A three-helix minibinder against an actinomycete cytoplasmic protein

The starting design is a 66-residue minibinder whose three helices lie across the largely hydrophobic strands of its target, a cytoplasmic protein from Actinomycetes, or possibly one domain of it. Every structure and every effect on binding described here comes from computation, not experiment.

Target sequence: MEPDGPHAPDDPTVTDPEHYRVVLENDRVRVLEYRDVPGARTHPHRHPDSVMVTATGFRRRITSGERAVEVELEPGQVRWLAGQEHVGENVGTSPTHAFFVELKEPHPGGADGGPGGAAGLADGPPAPLGPA

Starting binder: MAAEESIDRIIRYLAQLDEEFLAAIIDALEQVARRLEARGDQQEEQIRAIRRLIRRLRDAYNQQFN

The two are predicted to dock like this:
């Protein structure tokens, strides 16, 4: 069994480096900037808990296994993105531009893997797919 | 979803962070807000949600640590 490398293989910056760029990082927080164009589709990747902030309006289809949602967002919105593994696709007519302020530690409200934790890691109800 | 509902959810998750973590989150959100404002194509109302979130997190910080 090979030991873990310096980056997790499902990290967004590893799976989709053309779309996800690190804007700033310290020992508690990492901020990613995401950009794409209509028709772009990511590889499967895993997000930690984060605050998502939109720079543009866009429409995206987000899938994880058999689950799928479509979201349409406006510029300057803030949304919670619970930790999850998913694929995102730009199904709109405008580029996607957004920022993710990622927490490097679990947030306090979900200490035992509650609703704010990573999707599919516990027997409880699944976390919502996509930004809530 | 209404902007106030999203902000309330985020506050519930973040306001209980320790001092250095909460300060780091606030600083990160400030930098995102400044990037949005620098784009020149954002309307004031479209930036208002992130600025309201930052203000409420600062209030929580000041109540807990000052």
């Amino acid at each position: 069994m090979e030991p873990d490398g310096p980056h997790a293989p499902d990290d967004p910056t590893v799976t989709d480096p053309e779309h996800y760029r690190v804007v700033l990082e310290n020992d508690r927080v990492r901020v990613l900037e995401y950009r794409d164009v209509p028709g772009a589709r990511t590889h499967p990747h895993r997000h930690p808990d984060s605050v998502m902030v939109t720079a543009t309006g866009f429409r995206r289809r987000i899938t994880s296994g058999e689950r799928a949602v479509e979201v349409e967002l406006e510029p300057g919105q803030v949304r919670w993105l619970a930790g999850q593994e998913h694929v995102g696709e730009n199904v709109g007519t405008s580029p996607t531009h957004a920022f993710f302020v990622e927490l490097k530690e679990p947030h306090p409200g979900g200490a035992d893997g509650g609703p704010g934790g990573a999707a599919g890691l516990a027997d409880g109800p699944p976390a919502p797919l996509g930004p809530a | 979803m209404a902007a106030e509902e999203s902000i309330d959810r985020i506050i519930r998750y973040l306001a209980q962070l320790d001092e250095e973590f909460l300060a780091a989150i606030i600083d990160a959100l400030e930098q995102v807000a400044r990037r949005l404002e620098a784009r020149g194509d954002q309307q004031e109302e479209q930036i208002r949600a992130i600025r309201r979130l930052i203000r409420r997190l600062r209030d929580a910080y000041n109540q807990q640590f000052n």

In the binder's first helix, I10 rests against target V51, V78, R79 and W80, and Y13 against target W80 and H107. Binder D18, in the following loop, forms a salt bridge with target R28. In the second helix, F21 covers target R28, L103 and E105, while V32 and L36 meet target F99. In the third, Q46 touches target P75, and I50 lies on target V53 and V78.

Mutations are always in the binder. Each mutant is compared with the baseline, the best design so far, which at first is the starting design.

1. With F to V at position 21 and L to M at position 29, predicted binding is greatly reduced. The mutant cannot be placed reliably on the target. Both positions are in the second helix, where F21 covers target R28, L103 and E105 and L29 only grazes target V51 and V101. Losing the broad aromatic ring is a plausible cause, though M29 may contribute.

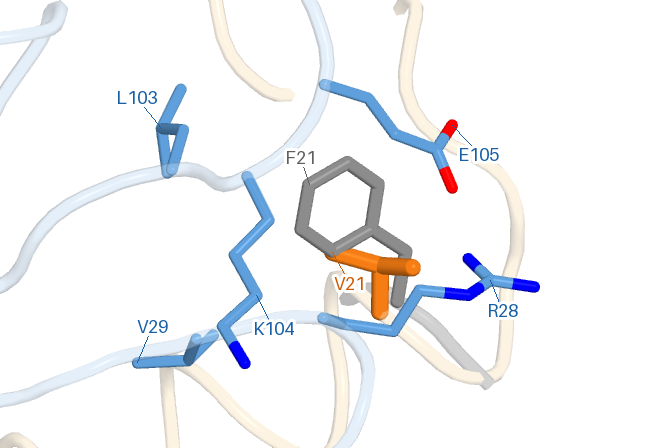
F to V at position 21, overlaid on the baseline pose near target R28, L103 and E105, with the old side chain gray, the new one orange and target residues blue. In every panel, a dashed line is a polar contact in that particular model; the text goes by what most predictions agree on, which may be fewer bonds.

2. The mutant with D to E at position 27 and Q to A at position 46 is predicted to bind better. Position 27 makes no lasting contact either way. At 46, glutamine touches target P75, whereas alanine nestles against target A55 and F99, perhaps letting the third helix sit closer to these nonpolar residues. Binder V32 also moves from target V53 and F99 to L24. Both mutations enter the baseline.

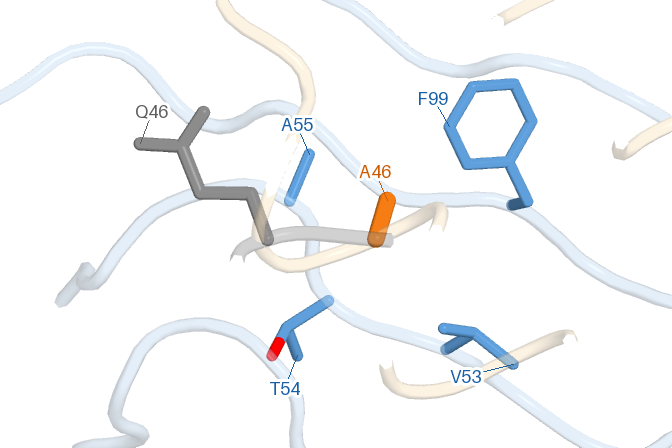
Q to A at position 46 near target A55 and F99, with the old binder overlaid on the new pose.

3. Changing F to Y at position 21 and Q to Y at position 31 gives a mutant expected to be a much weaker binder. No dependable pose emerges. In the baseline, F21 lies against target R28 and L103, and Q31 brushes target L24. Burying a hydroxyl at 21 could be costly, as could extra bulk at 31.

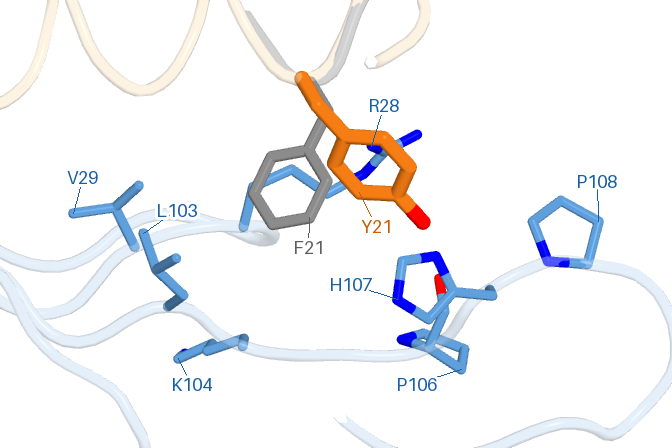
F to Y at position 21, overlaid on the baseline pose near target R28, V29 and L103.

4. Combining L to A at position 14 with A to S at position 28 is computed to be strongly unfavorable. A14 gives up leucine's light touch on target V51 and L103. S28 stays against target V29 and adds a hydrogen bond to target N26, but binder I10 loses target W80 and the salt bridge from binder D18 to target R28 breaks. The shorter side chain at 14 may leave the first helix poorly supported.

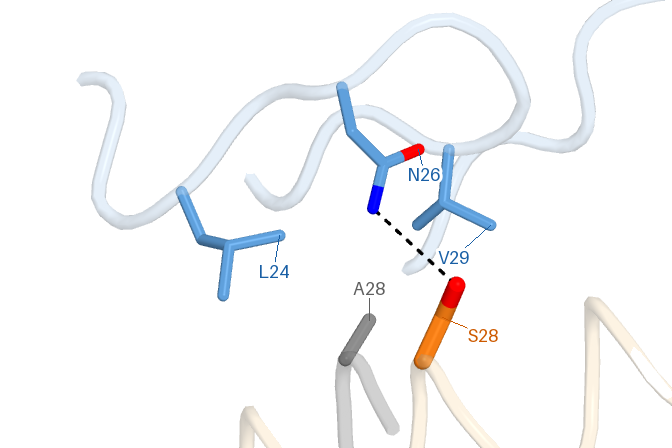
A to S at position 28, with target L24, N26 and V29.

5. With I to R at position 7 and R to V at position 9, the mutant is predicted to bind worse. In the first helix, I7 sits against target V78, whereas R7 only skims V78 and G76. V9 exchanges a faint contact with target A132 for one with P115, which probably does not repay the lost hydrophobic fit at 7.

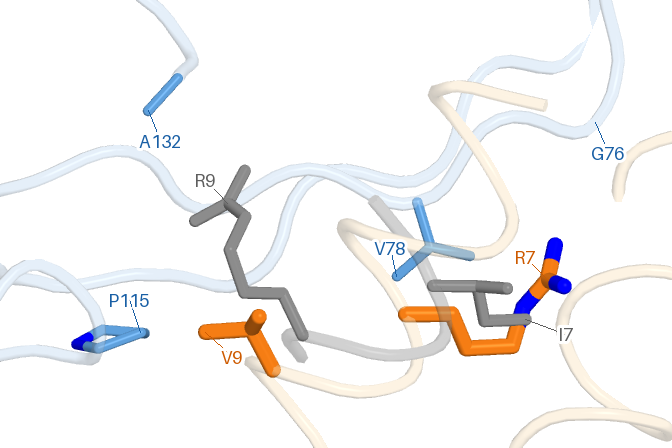
I to R at position 7 and R to V at position 9, with target G76, V78, P115 and A132.

6. Predicted binding is sharply reduced by F to S at position 21 together with Q to R at position 31. Neither new residue holds on to the target, the binder shifts, and its I10 loses target W80. Serine is too small and polar to replace phenylalanine against target R28 and L103. Valine, tyrosine and serine at 21 all accompany large losses, suggesting a close fit for phenylalanine, although each comes with a second mutation.

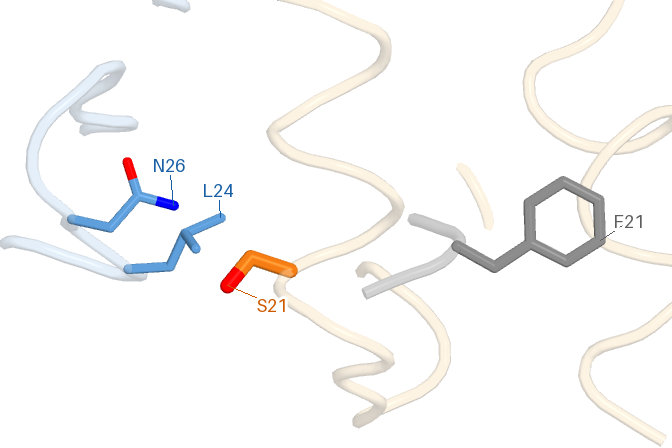
F to S at position 21, with target L24 and N26 drawn and the old binder overlaid on the new pose.

7. The mutant with L to V at position 17 and R to V at position 35 is predicted to bind far more weakly. In the loop, V17 reaches target P108, where leucine has no stable contact. In the second helix, however, V35 cannot make arginine's hydrogen bond to the backbone of target V23, which is the likelier source of the loss.

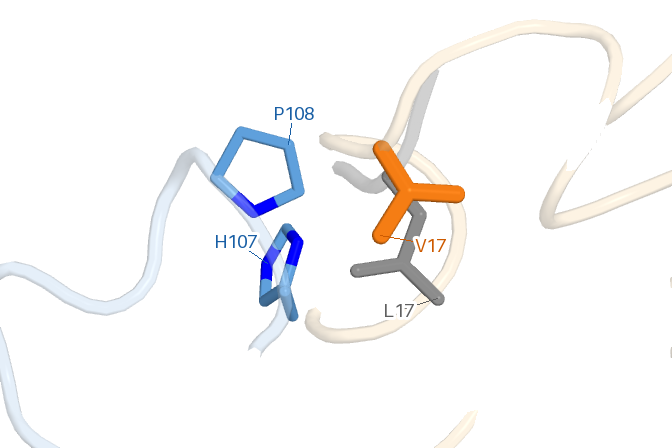
L to V at position 17, with target H107 and P108.

8. Pairing I to A at position 7 with R to S at position 35 is computed to be very unfavorable. A7 keeps only a trace of isoleucine's contact with target V78, S35 loses the hydrogen bond to target V23, and binder A46 leaves target F99. Together with mutants 5 and 7, this suggests that position 7 benefits from hydrophobic bulk and position 35 from arginine's reach.

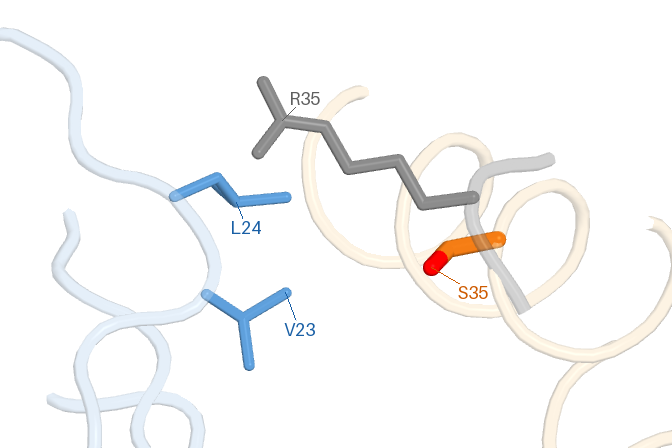
R to S at position 35, with target V23 and L24.

9. With R to K at position 9 and I to E at position 10, predicted binding is greatly reduced. K9 loses only a marginal contact with target A132. I10 spans target V51, V78, R79 and W80, but E10 retains just W80, and binder Y13 leaves target G114 and P115. A carboxylate is costly to bury among nonpolar groups, making E10 the stronger suspect.

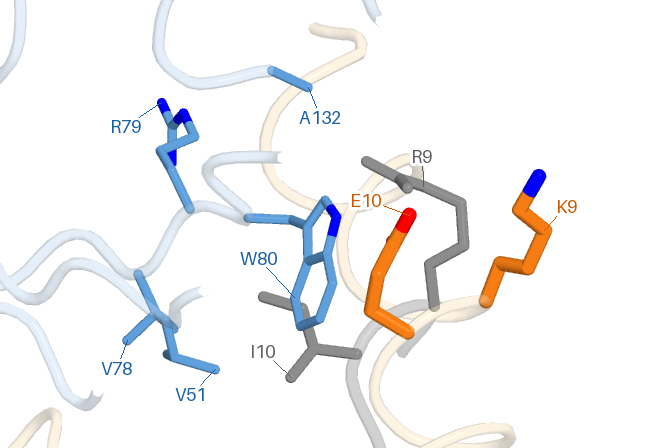
I to E at position 10 and R to K at position 9, with target V51, V78, R79, W80 and A132.

10. The mutant with A to V at position 49 and L to I at position 53 is predicted to bind much worse. Position 49 still meets target G76, and I53 rests on target V78 where leucine only grazes V51 and V78. Binder A46 loses target F99, but the contacts hardly explain so large a drop. Both new residues branch at the beta carbon, which may suit the third helix poorly.

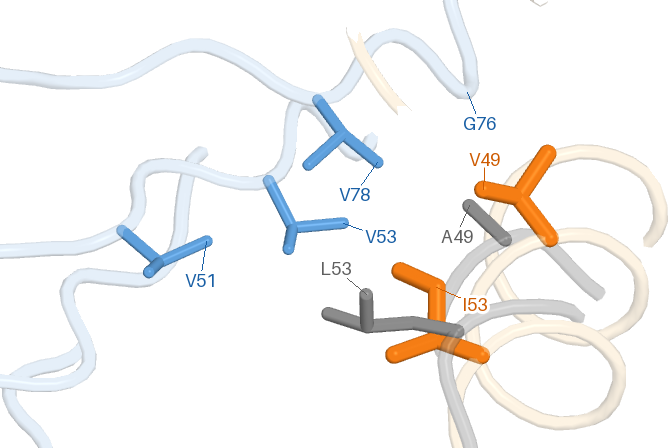
A to V at position 49 and L to I at position 53, with target V51, V53, G76 and V78.

11. With A to R at position 49 and L to F at position 53, predicted binding is improved. R49 keeps the contact with target G76 and adds a salt bridge to E74 and a hydrogen bond to the P75 backbone. F53 lies against target V78, plausibly covering it better than leucine. Binder L29, Q31 and V32 gain contacts with target V101, L24 and F99 respectively, while binder I7 leaves V78. Both mutations join the baseline.

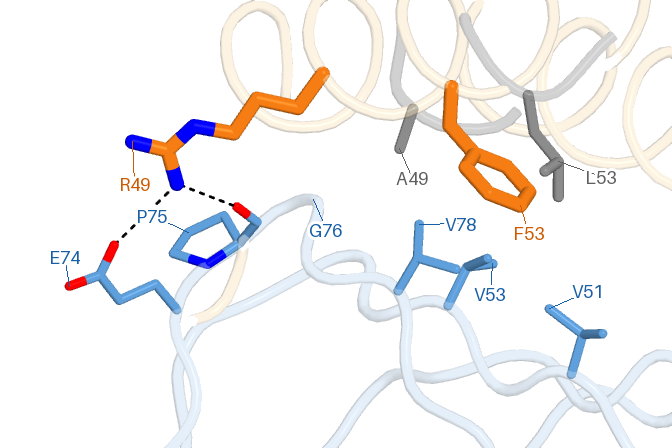
A to R at position 49 and L to F at position 53, with target E74, P75, G76 and V78.

12. Changing Q to R at position 16 and Q to F at position 31 is expected to give a far weaker binder. Its placement on the target is uncertain. In the baseline, Q16 is free of the target and Q31 leans on target L24. Phenylalanine might seem a natural partner for leucine, but tyrosine and arginine at 31 also accompany large losses, so room may be limited.

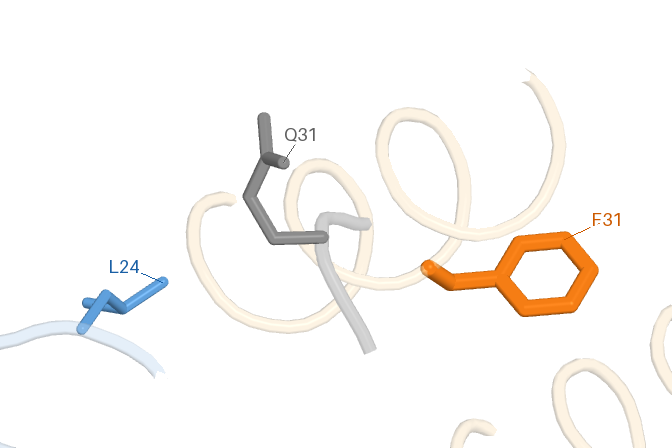
Q to F at position 31, overlaid on the baseline pose beside target L24.

13. The mutant with Q to R at position 16 and L to R at position 17 is predicted to bind much more weakly. R16 gains a salt bridge to target D112. R17 keeps leucine's contact with target H107 and hydrogen-bonds to the E105 backbone. Yet binder F21, I25 and L29 lose target E105, L103 and V101 respectively, although I25 picks up V101. The new polar contacts seem to come at the expense of the second helix's fit.

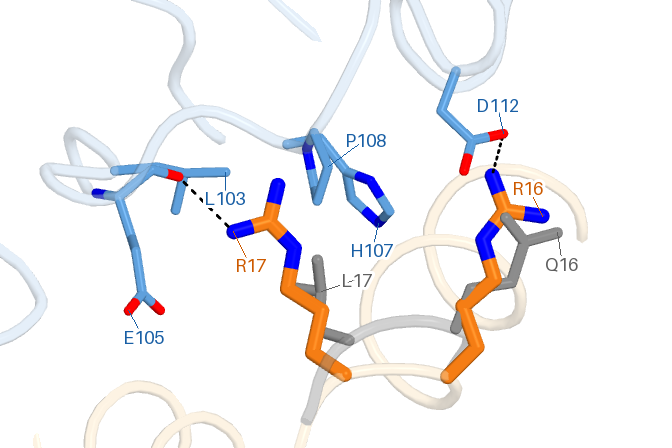
Q to R at position 16 and L to R at position 17, with target E105, H107 and D112.

14. Introducing S to R at position 6 and F to N at position 53 is computed to be highly unfavorable. Serine only brushes target V78, R79 and A132, whereas R6 presses a positive charge against R79. N53 still touches target V78 and hydrogen-bonds to the G76 backbone, but offers much less nonpolar surface. Either repulsion or the missing ring could account for the loss.

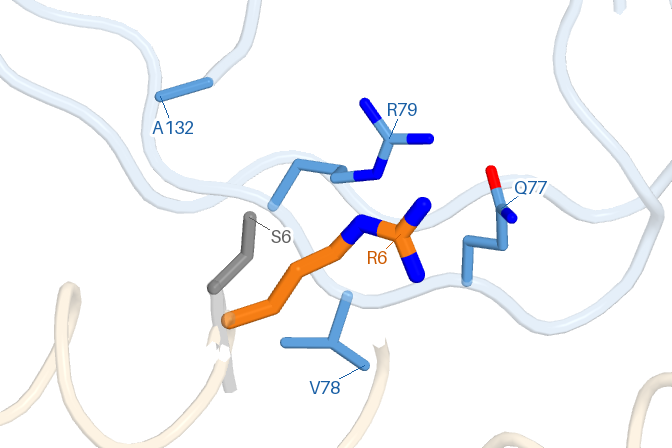
S to R at position 6, with target V78, R79 and A132.

15. With L to W at position 29 and Q to Y at position 31, predicted binding is greatly reduced. No convincing complex is modelled. L29 meets target V101 and Q31 meets target L24 in the baseline, so two large rings here may prevent the second helix from lying flat.

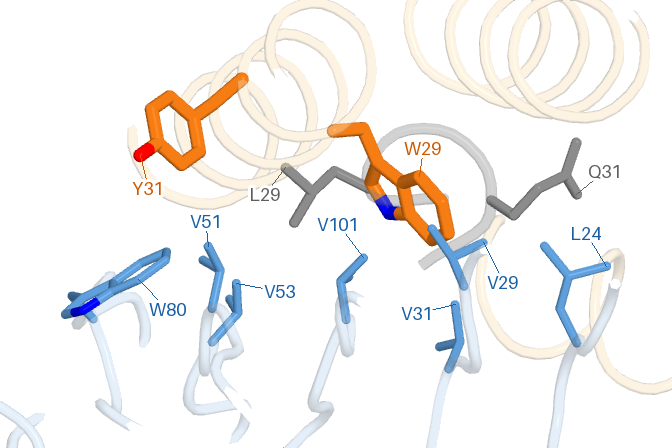
L to W at position 29 and Q to Y at position 31, overlaid on the baseline pose near target L24 and V101.

16. The mutant with L to R at position 17 and Q to K at position 42 is predicted to bind worse. Loop position 42 stays clear of the target either way. R17 trades target H107 for P108 and again bonds to the E105 backbone. Binder F21, I25 and L29 lose the same partners as in mutant 13, which points to the shared arginine as the disturbance.

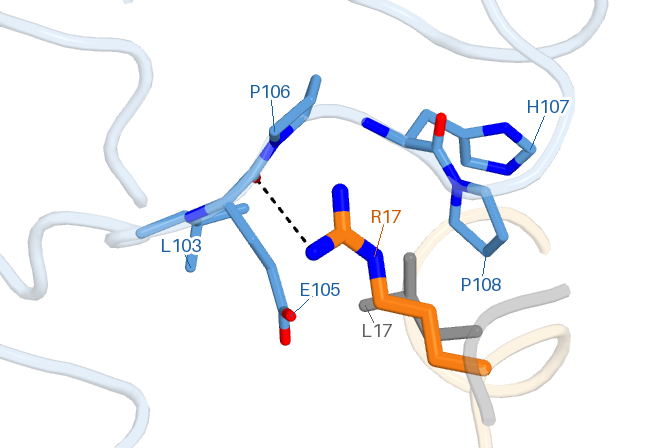
L to R at position 17, with target E105, H107 and P108.

17. With L to I at position 36 and R to N at position 49, predicted binding is essentially unchanged. I36 preserves the contacts with target A55 and F99. N49 loses the bonds to target E74 and P75 and only skims G76, while binder R39 gains a hydrogen bond to target H97. R49's polar contacts therefore appear dispensable or replaceable, hinting that F53 matters more in mutant 11. The baseline is kept.

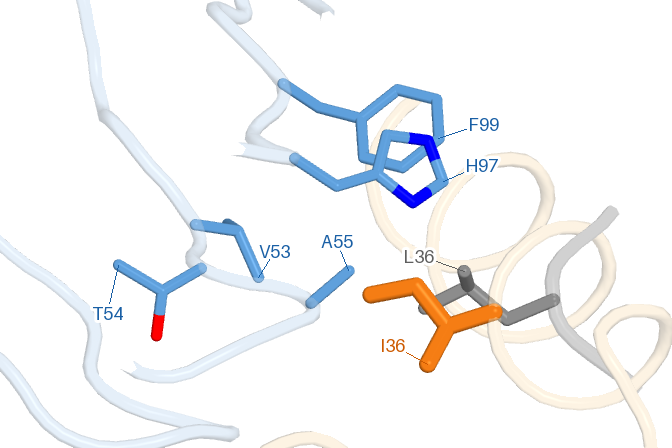
L to I at position 36, with target A55, H97 and F99.

18. The mutant with V to T at position 32 and A to K at position 46 is expected to be a much weaker binder. It has no trustworthy pose. Threonine puts a hydroxyl where V32 meets target F99, and lysine puts a long, charged chain where A46 tucks against target A55 and P75. Either could disrupt these nonpolar contacts.

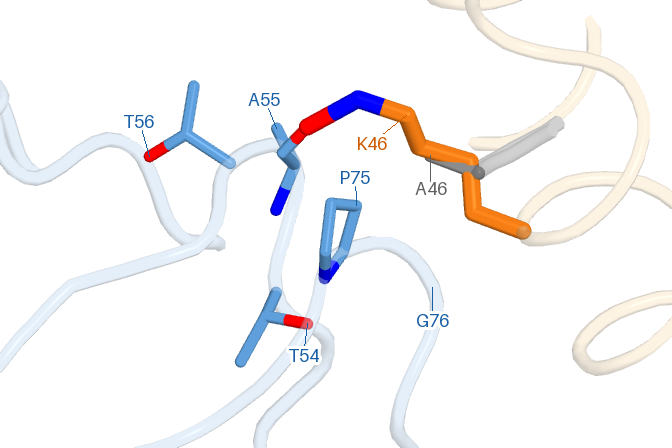
A to K at position 46, overlaid on the baseline pose near target A55 and P75.

The best design is mutant 11, which has a confidently modelled interface and is predicted to bind better than the start. It carries D to E at position 27, Q to A at position 46, A to R at position 49 and L to F at position 53.

Final binder: MAAEESIDRIIRYLAQLDEEFLAAIIEALEQVARRLEARGDQQEEAIRRIRRFIRRLRDAYNQQFN

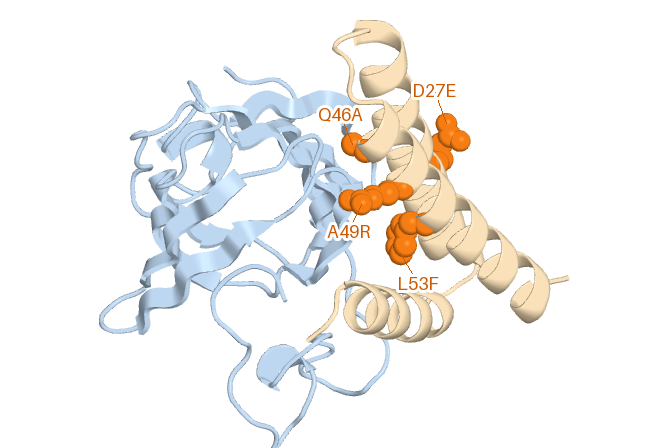
The final complex, with the target pale blue, the binder pale orange and the side chains that differ from the start as orange spheres.

Because every mutant pairs two mutations, preferences at single positions remain inferences. The predictions favor a well-fitted hydrophobic face: binder I10 and F53 at target V78, I10 and Y13 at W80, F21 and I25 at L103, L29 at V101, and V32 and L36 at F99, with isoleucine apparently acceptable at 36. They favor a small residue at 46, beside target A55 and P75. Around this face, they support binder D18 and E20 opposite target R28, and binder R35 reaching target V23 and E33. Binder R49 pairs with target E74 but appears optional.

The predictions disfavor replacing binder F21, shortening I7, L14 or R35, and putting large rings at 29 or 31. They also argue against charge at 10 or 46, arginine at 17, and a positive side chain next to target R79. An added hydrogen bond or salt bridge is not expected to pay if it unsettles the hydrophobic fit.